Mutating a minibinder against a bacterial redoxin

The target was a redoxin from Pseudomonadota, a member of the thioredoxin-like proteins, and the binder was a 73-residue miniprotein.

Target sequence: MRITIVAITLLVATGLTNVTQAALPAPGSTAPDFALKSASGRNIRLSELRGQVVLINFWASWCGPCRQELPLLEKLQERYRSAGFTLLAISIDDDRKNADAMLGKLGVKLAPLYDGDKRVAKRYDVDTMPATLIVDRDGRVRYVHRGFLSGYEQKYEQQVRELLTR

Starting binder: MTIKELLELFKEYNPDYYEPSVYKYEVFTDGDYTVYRLWVQFKDDDDKYKYVRSEFYFDKDNNLVDQSEKLLN

Here is the predicted structure of the unmutated complex.
């Protein structure tokens, strides 16, 4: 039961509470840890990737701009994997077969992570797709991108290279 | 832009959607950006209707600079 204090409308909001705000983890914050099953059969835990630059990408098979982005992210991983870069492409599809079918249609051979119950997406406050976070070697979020358009991959590459050379 | 033109814009940047239809849209300003927010109905691989809200951001020079989507029920 909510107590309404309408008479003090100048305080507008419940104040500082960010509990109701849908926002991806802020730059400078520690990326929330998680473990998800990969298409390769391994469980991948973010906190075990310390020492690497990690690009976390939330996508779904129904998401048009996500489908545009995935082939470009695969190329980025191929180029920088040996330099200490890891791509975590997290599908929020309810049925992993939809995610797998879409990657097949795109000719993309990366092994996604599956978040079918959306627990990781909820922890990251993912609202719109795609959502991309670039995490440094210490596990801190450095860049956050919402949406995608052709050309963004150059921005991702510049940011990944910057973090790899630190 | 008309709803027909917005549908063509959507299809240009989202060619993989099956039978998309724009049934509502809004236009508003966000800082220096003009935002076209579209409500789009389409069919998934199981021939079930899906609904997305798609947003297209245009800068002050009228260049498209961002697209994002939110799944609706």
């Amino acid at each position: 039961m909510r107590i309404t204090i309408v008479a003090i409308t100048l305080l507008v909001a419940t104040g500082l509470t960010n509990v109701t705000q849908a926002a991806l983890p802020a730059p400078g914050s520690t990326a929330p840890d998680f473990a998800l099953k990969s298409a390769s059969g391994r469980n991948i835990r973010l906190s075990e990737l310390r020492g690497q630059v990690v690009l976390i990408n939330f996508w779904a098979s129904w998401c048009g701009p996500c489908r545009q982005e995935l082939p470009l992210l695969e190329k980025l991983q191929e180029r920088y994997r040996s330099a200490g870069f890891t791509l975590l492409a997290i599908s929020i599809d309810d049925d992993r077969k939809n995610a797998d079918a879409m990657l097949g249609k795109l000719g993309v051979k990366l092994a996604p992570l599956y978040d079918g119950d959306k627990r990781v997406a909820k922890r990251y406050d993912v609202d719109t797709m795609p959502a991309t976070l670039i995490v440094d070697r210490d596990g801190r979020v450095r860049y956050v991108h919402r949406g995608f358009l052709s050309g963004y991959e150059q921005k991702y590459e510049q940011q990944v290279r910057e973090l790899l050379t630190r | 832009m008309t709803i027909k033109e917005l549908l063509e814009l959507f299809k240009e940047y989202n060619p993989d959607y099956y039978e998309p239809s724009v049934y509502k849209y809004e236009v508003f300003t966000d800082g220096d950006y003009t935002v076209y927010r579209l409500w789009v109905q389409f069919k998934d691989d199981d021939d079930k209707y899906k609904y997305v809200r798609s947003e297209f951001y245009f800068d002050k020079d009228n260049n498209l600079v961002d697209q994002s989507e939110k799944l609706l029920n």

The target's site comprised a loop bearing Trp62, the adjoining helix with Gly64, Pro65, Arg67 and Gln68, and two further stretches around Met129 and Phe148. The binder met it mainly with its fourth strand, its first helix and the loop after that helix. All structures and changes in binding were predicted by computation, and none was confirmed by measurement.

Round 1 combined Asp16Ile and Leu64Asn. Asp16 had formed a salt bridge with target Arg67, and Leu64 had rested on target Leu149. Introduced into this binder, the pair was predicted to be neutral for binding. Ile16 lay against Arg67, while Asn64 only grazed Leu149. New packing may have offset the losses. The starting binder remained the current lead.

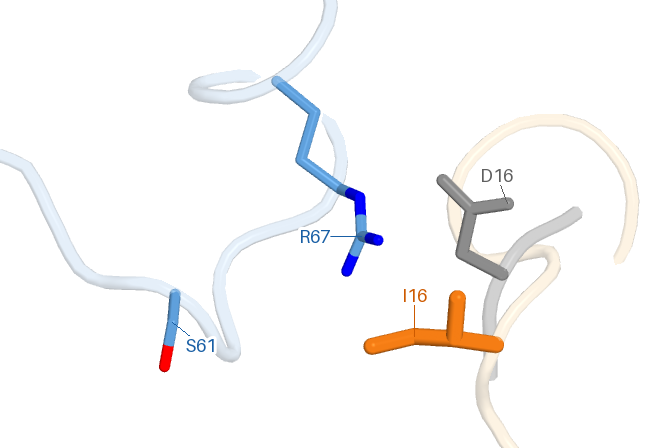
Asp16Ile near target Ser61 and Arg67, with the old side chain gray, the new one orange and target residues blue. Throughout, dashed lines are the polar contacts of just the one model drawn; the text follows the consensus of the predictions, so the two can differ.

Round 2 made Asp66Glu and Gln67Ile in the fourth strand. Asp66 had hydrogen-bonded to target Tyr152, and Gln67 had touched target Pro65 and paired with the Phe148 backbone. Predicted affinity stood far above that of the current lead, and both mutations were kept. Glu66 reached target Arg146 for a salt bridge, Ile67 added packing on Leu149, and binder Tyr13 gained contacts with Pro65, Phe148 and Ser150. Isoleucine suits both a strand and nonpolar neighbours, though the credit could not be divided.

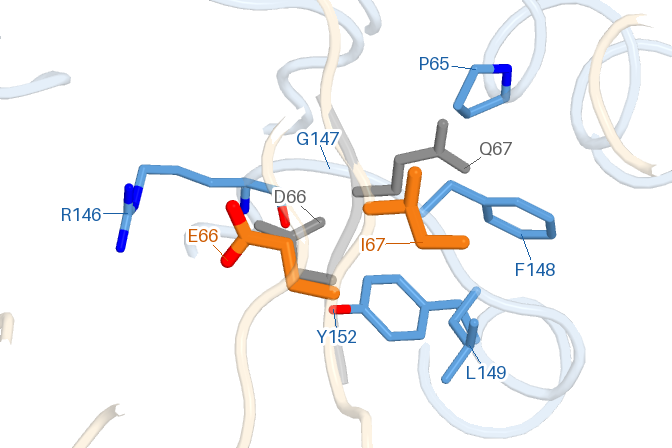
Asp66Glu and Gln67Ile with target Pro65, Arg146 to Leu149, and Tyr152.

Round 3 tried Glu12Ala and Glu66Asp. Glu12 had hardly met target Gln68, whereas Glu66 had engaged Arg146 and Gly147. Judged against the current lead, the modelled hold was looser, and the pair was dropped. Asp66 hydrogen-bonded to Tyr152 and the Phe148 backbone but lost Arg146. The shorter acid may have been responsible, though Ala12 was not tested alone.

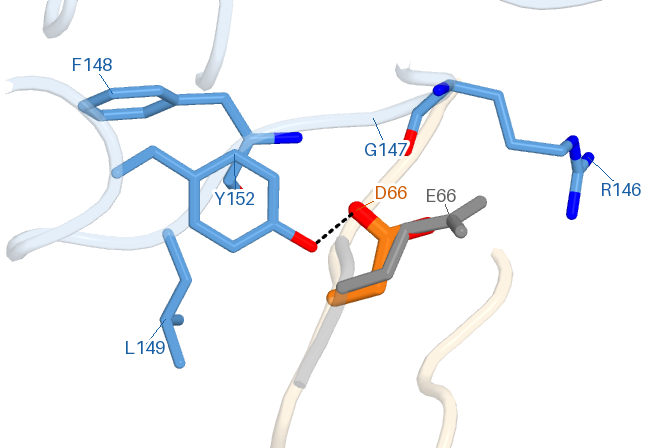
Glu66Asp beside target Arg146 to Leu149, and Tyr152.

Round 4 introduced Lys50Tyr in the third strand, where lysine had made no lasting target contact. Predicted binding went up, and this became the current lead. Tyr50 packed on target Trp62, as binder Tyr17 now did too. A broad aromatic ring probably covered the indole better than a flexible, charged chain could.

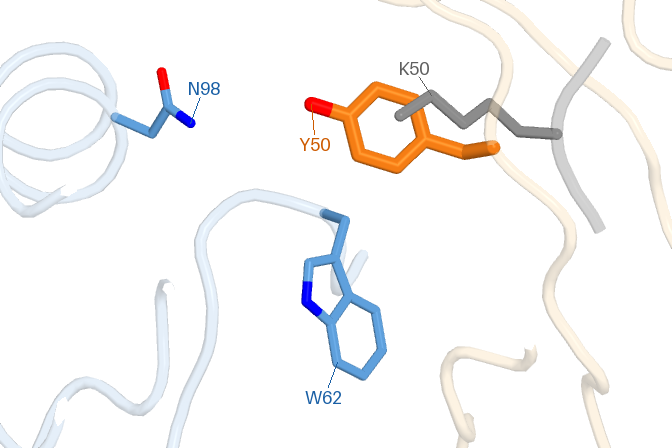
Lys50Tyr with target Trp62 and Asn98.

Round 5 paired Tyr13Asn with Ile67Tyr. Tyr13 had lain across target Gly64, Pro65 and Gln68, and Ile67 against Pro65 and Leu149. The pair was a computed setback for binding and was discarded. Tyr67 kept the isoleucine's partners, but Asn13 traded its packing for a backbone hydrogen bond to target Arg67. Uncovering the target helix was one plausible cost.

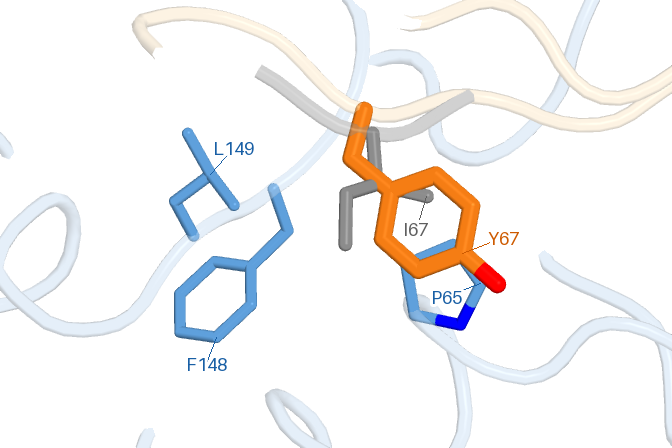
Ile67Tyr among target Pro65, Phe148 and Leu149.

Round 6 made Glu66Ile and Leu71Ile. Glu66 had packed on target Arg146 and Gly147, and Leu71 on Trp62. Expected affinity fell far below that of the current lead, which stayed. Ile71 still touched Trp62, but Ile66 retained only Gly147, and binder Val65 lost its backbone hydrogen bond to target Tyr152. A branched, nonpolar residue may have fitted poorly among the polar groups around position 66, although Ile71 could also have contributed.

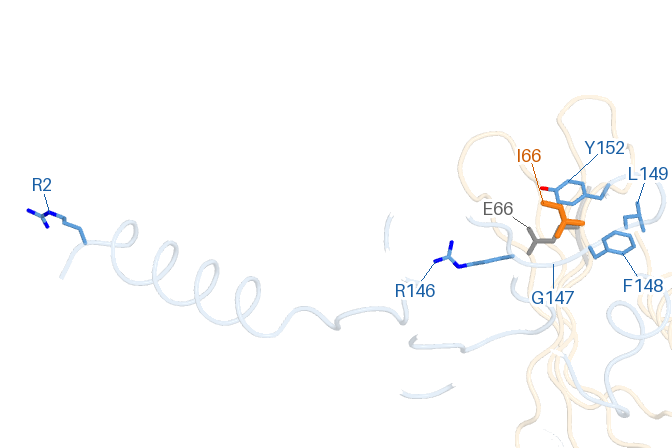
Glu66Ile with target residues including Arg146, Gly147 and Tyr152.

Round 7 tested Tyr17Phe. The tyrosine had packed on target Trp62 and hydrogen-bonded to the Ser61 backbone. The variant's predicted hold was firmer, and it became the current lead. Phe17 kept the packing without the hydrogen bond. The ring was apparently what mattered, and the hydroxyl may not have repaid the cost of shedding its water.

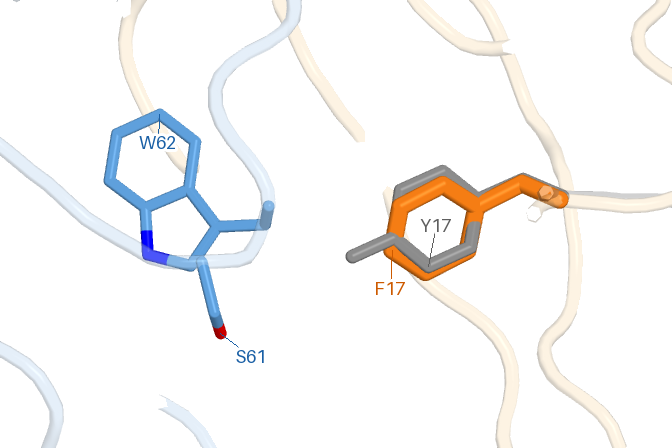
Tyr17Phe beside target Ser61 and Trp62.

Round 8 applied Tyr13His to the ring covering target Gly64, Pro65 and Gln68. Computed binding stayed about the same, and Tyr13 was retained. His13 touched Gly64 and Gln68 but not Pro65, and binder Asp16 gained contact with target Lys105. A smaller ring seemed adequate here.

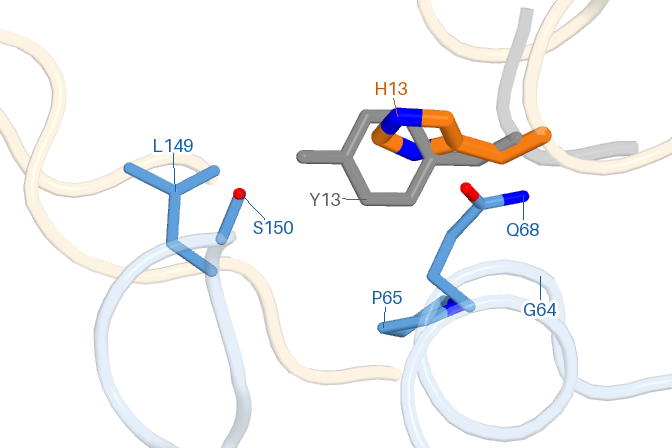
Tyr13His with target Gly64, Pro65, Gln68, Leu149 and Ser150.

Round 9 combined Pro15Gln and Tyr50Val. Pro15 had leaned on target Arg67, and Tyr50 on Trp62. Together they were a predicted setback and were not kept. Gln15 found no stable partner, and Val50 scarcely reached Trp62. Valine was probably too short, and removing proline may also have loosened the binder's loop.

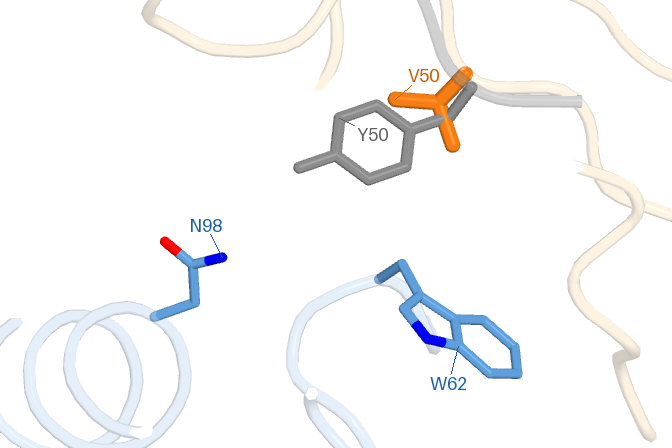
Tyr50Val near target Trp62 and Asn98.

Round 10 made Leu64Thr and Lys70Arg. Leu64 had packed on target Leu149, and Lys70 had formed a salt bridge with target Asp127. Modelled affinity stood far below that of the current lead, so both were rejected. Yet both interactions survived, and Arg70 added contact with Thr128. Binder Tyr13 moved from Gly64 toward Phe148 and Leu149, but the contacts did not explain so large a drop.

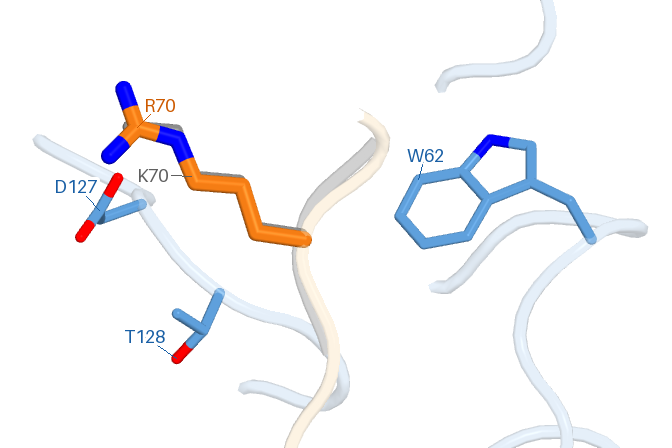
Lys70Arg with target Trp62, Asp127 and Thr128.

Round 11 tried Glu69Met. The glutamate had hydrogen-bonded to the target's Gly64 backbone, packed on Pro65 and paired its own backbone with Met129. The predicted hold was looser, and the current lead stood. Met69 kept the pairing and added packing on Trp62 and Cys63, but lost the bond to Gly64. Backbone amides at the start of a helix are often in need of an acceptor, which methionine supplies poorly.

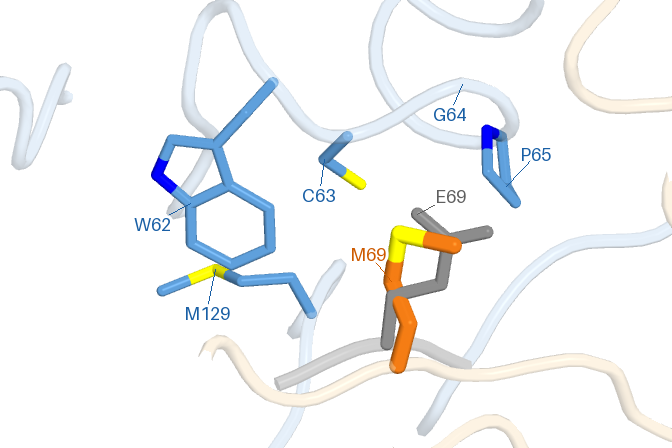
Glu69Met beside target Trp62 to Pro65, and Met129.

Round 12 paired Tyr50His with Val65Lys. Tyr50 had covered target Trp62, and Val65 had bonded to target Tyr152 through its backbone. Computed binding went down sharply, and neither was kept. Lys65 preserved that bond, but His50 had no persistent target contact. Exposing Trp62 probably hurt, as may have removing a strand-favoring valine.

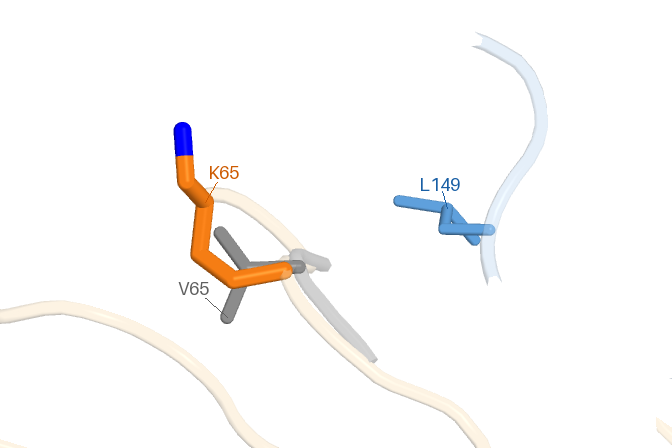
Val65Lys near target Leu149.

Round 13 introduced Glu69Pro, at the residue linking target Gly64, Pro65 and Met129. It was a large predicted setback and was discarded. Pro69 packed on Trp62, Cys63, Pro65 and Met129 and kept a backbone bond to Met129, but none to Gly64. Once again extra packing did not appear to replace that bond, and proline may also have strained the strand.

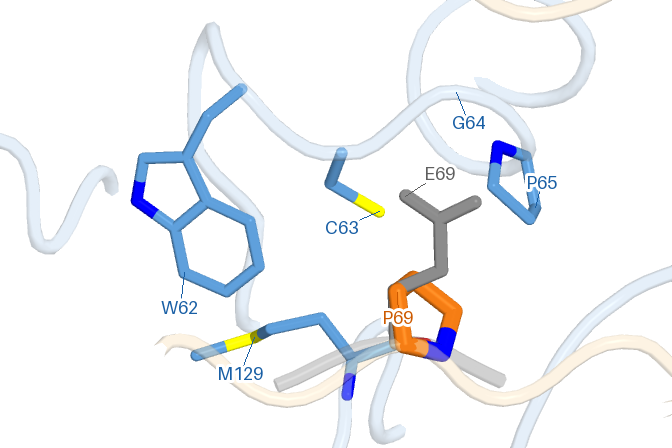
Glu69Pro with target Trp62 to Pro65, and Met129.

Round 14 made Asn14Leu and Glu66Pro. Asn14 had hydrogen-bonded to the target's Gly64 backbone, and Glu66 had lain on Arg146 and Gly147. Expected affinity was far below that of the current lead, which was retained. The binder shifted on the target, bringing Leu14 onto Trp62 and Pro66 onto Gly64, Pro65 and Gln68. Binder Asp16 lost its salt bridge to target Arg67, and binder Asp46 came near the like-charged target Asp95. Either the lost hydrogen bond or a proline in the strand could have unseated it.

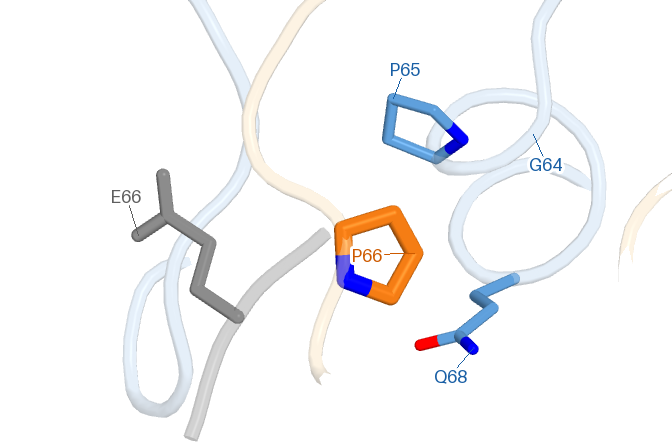
Glu66Pro with target Gly64, Pro65 and Gln68.

Round 15 tested Ile67Asn, where isoleucine had bridged target Pro65 and Leu149. The modelled hold was looser, so Ile67 stayed. Asn67 kept Pro65 and the backbone pairing with Phe148 but lost Leu149, as the original glutamine had also lacked. This suggested that the position favored a nonpolar side chain spanning both residues.

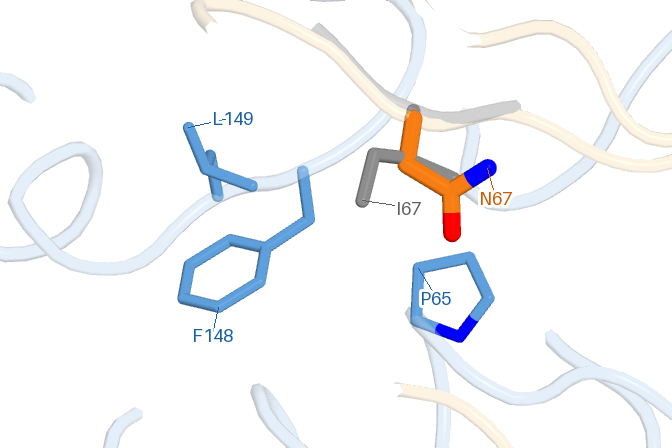
Ile67Asn among target Pro65, Phe148 and Leu149.

Round 16 applied Leu71His to another residue resting on target Trp62. Predicted binding dropped steeply, and the mutation was rejected. His71 still touched Trp62, while binder Asp16 lost its salt bridge to target Arg67. With the isoleucine variant in mind, leucine's shape as well as its nonpolar character may have mattered.

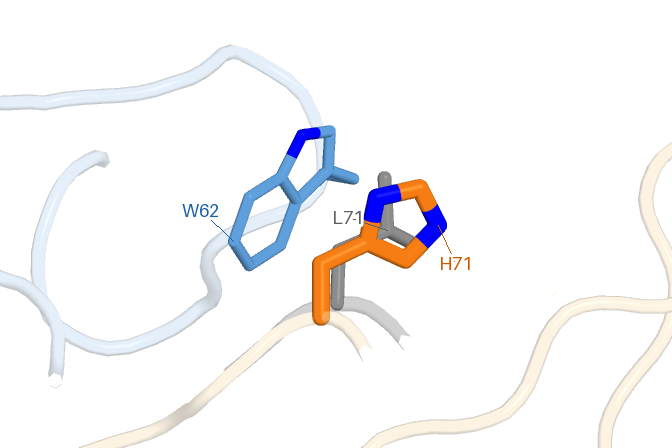
Leu71His against target Trp62.

Round 17 combined Glu66Asn and Glu69Gln. Glu66 had packed on target Arg146 and Gly147, and Glu69 had engaged Gly64, Pro65 and Met129. The pair was a predicted improvement for binding and became the current lead. Asn66 hydrogen-bonded to the Arg146 and Phe148 backbones and packed on Gly147 and Tyr152, while Gln69 kept all the glutamate's contacts. Neutral amides may have satisfied the target backbone without the cost of burying charge, though neither was tested alone.

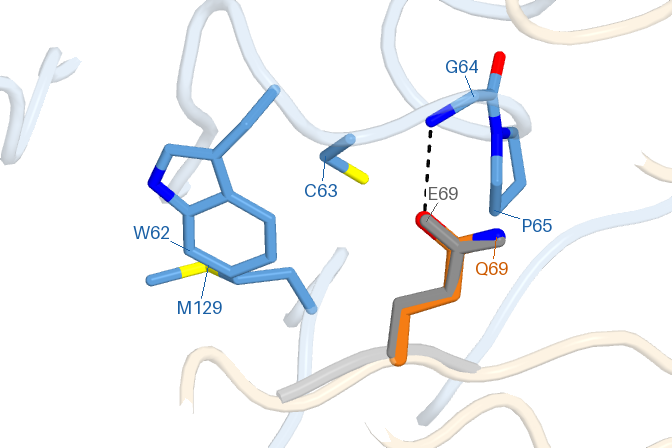
Glu69Gln beside target Trp62 to Pro65, and Met129.

That variant was the best overall, carrying Tyr17Phe, Lys50Tyr, Asp66Asn, Gln67Ile and Glu69Gln relative to the start. It was predicted to bind far better than the starting design, with a confidently modelled interface.

Final binder: MTIKELLELFKEYNPDFYEPSVYKYEVFTDGDYTVYRLWVQFKDDDDKYYYVRSEFYFDKDNNLVNISQKLLN

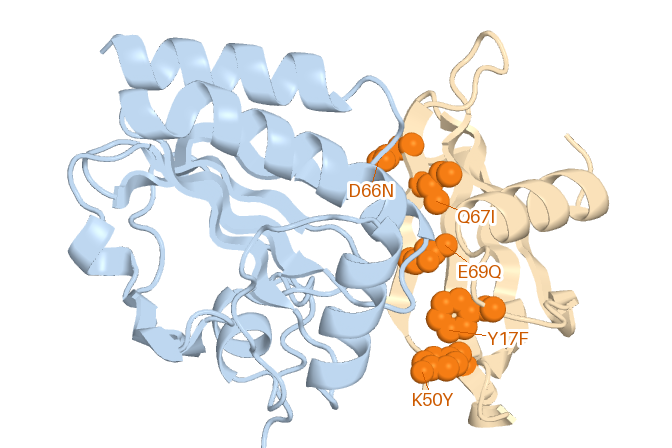
The final complex, with the target pale blue, the binder pale orange and side chains that differ from the start as orange spheres.

For this target, the predictions favored surrounding Trp62 with aromatic and aliphatic side chains, namely binder Phe17, Tyr50, Val52 and Leu71. They favored a fourth strand bonded to the target's Phe148 and Met129 backbones, with nonpolar Ile67 spanning Pro65 and Leu149. Position 69 did best with an acceptor for the Gly64 backbone, and position 66 with a polar residue able to engage Arg146, the best design having amides at both. A ring at position 13 covered the target helix, and binder Asp16 and Lys70 formed salt bridges with target Arg67 and Asp127, though the first appeared replaceable. The predictions disfavored proline in the fourth strand, histidine or valine at position 50, histidine at 71, asparagine at 67, and trading the Gly64 hydrogen bond for more packing.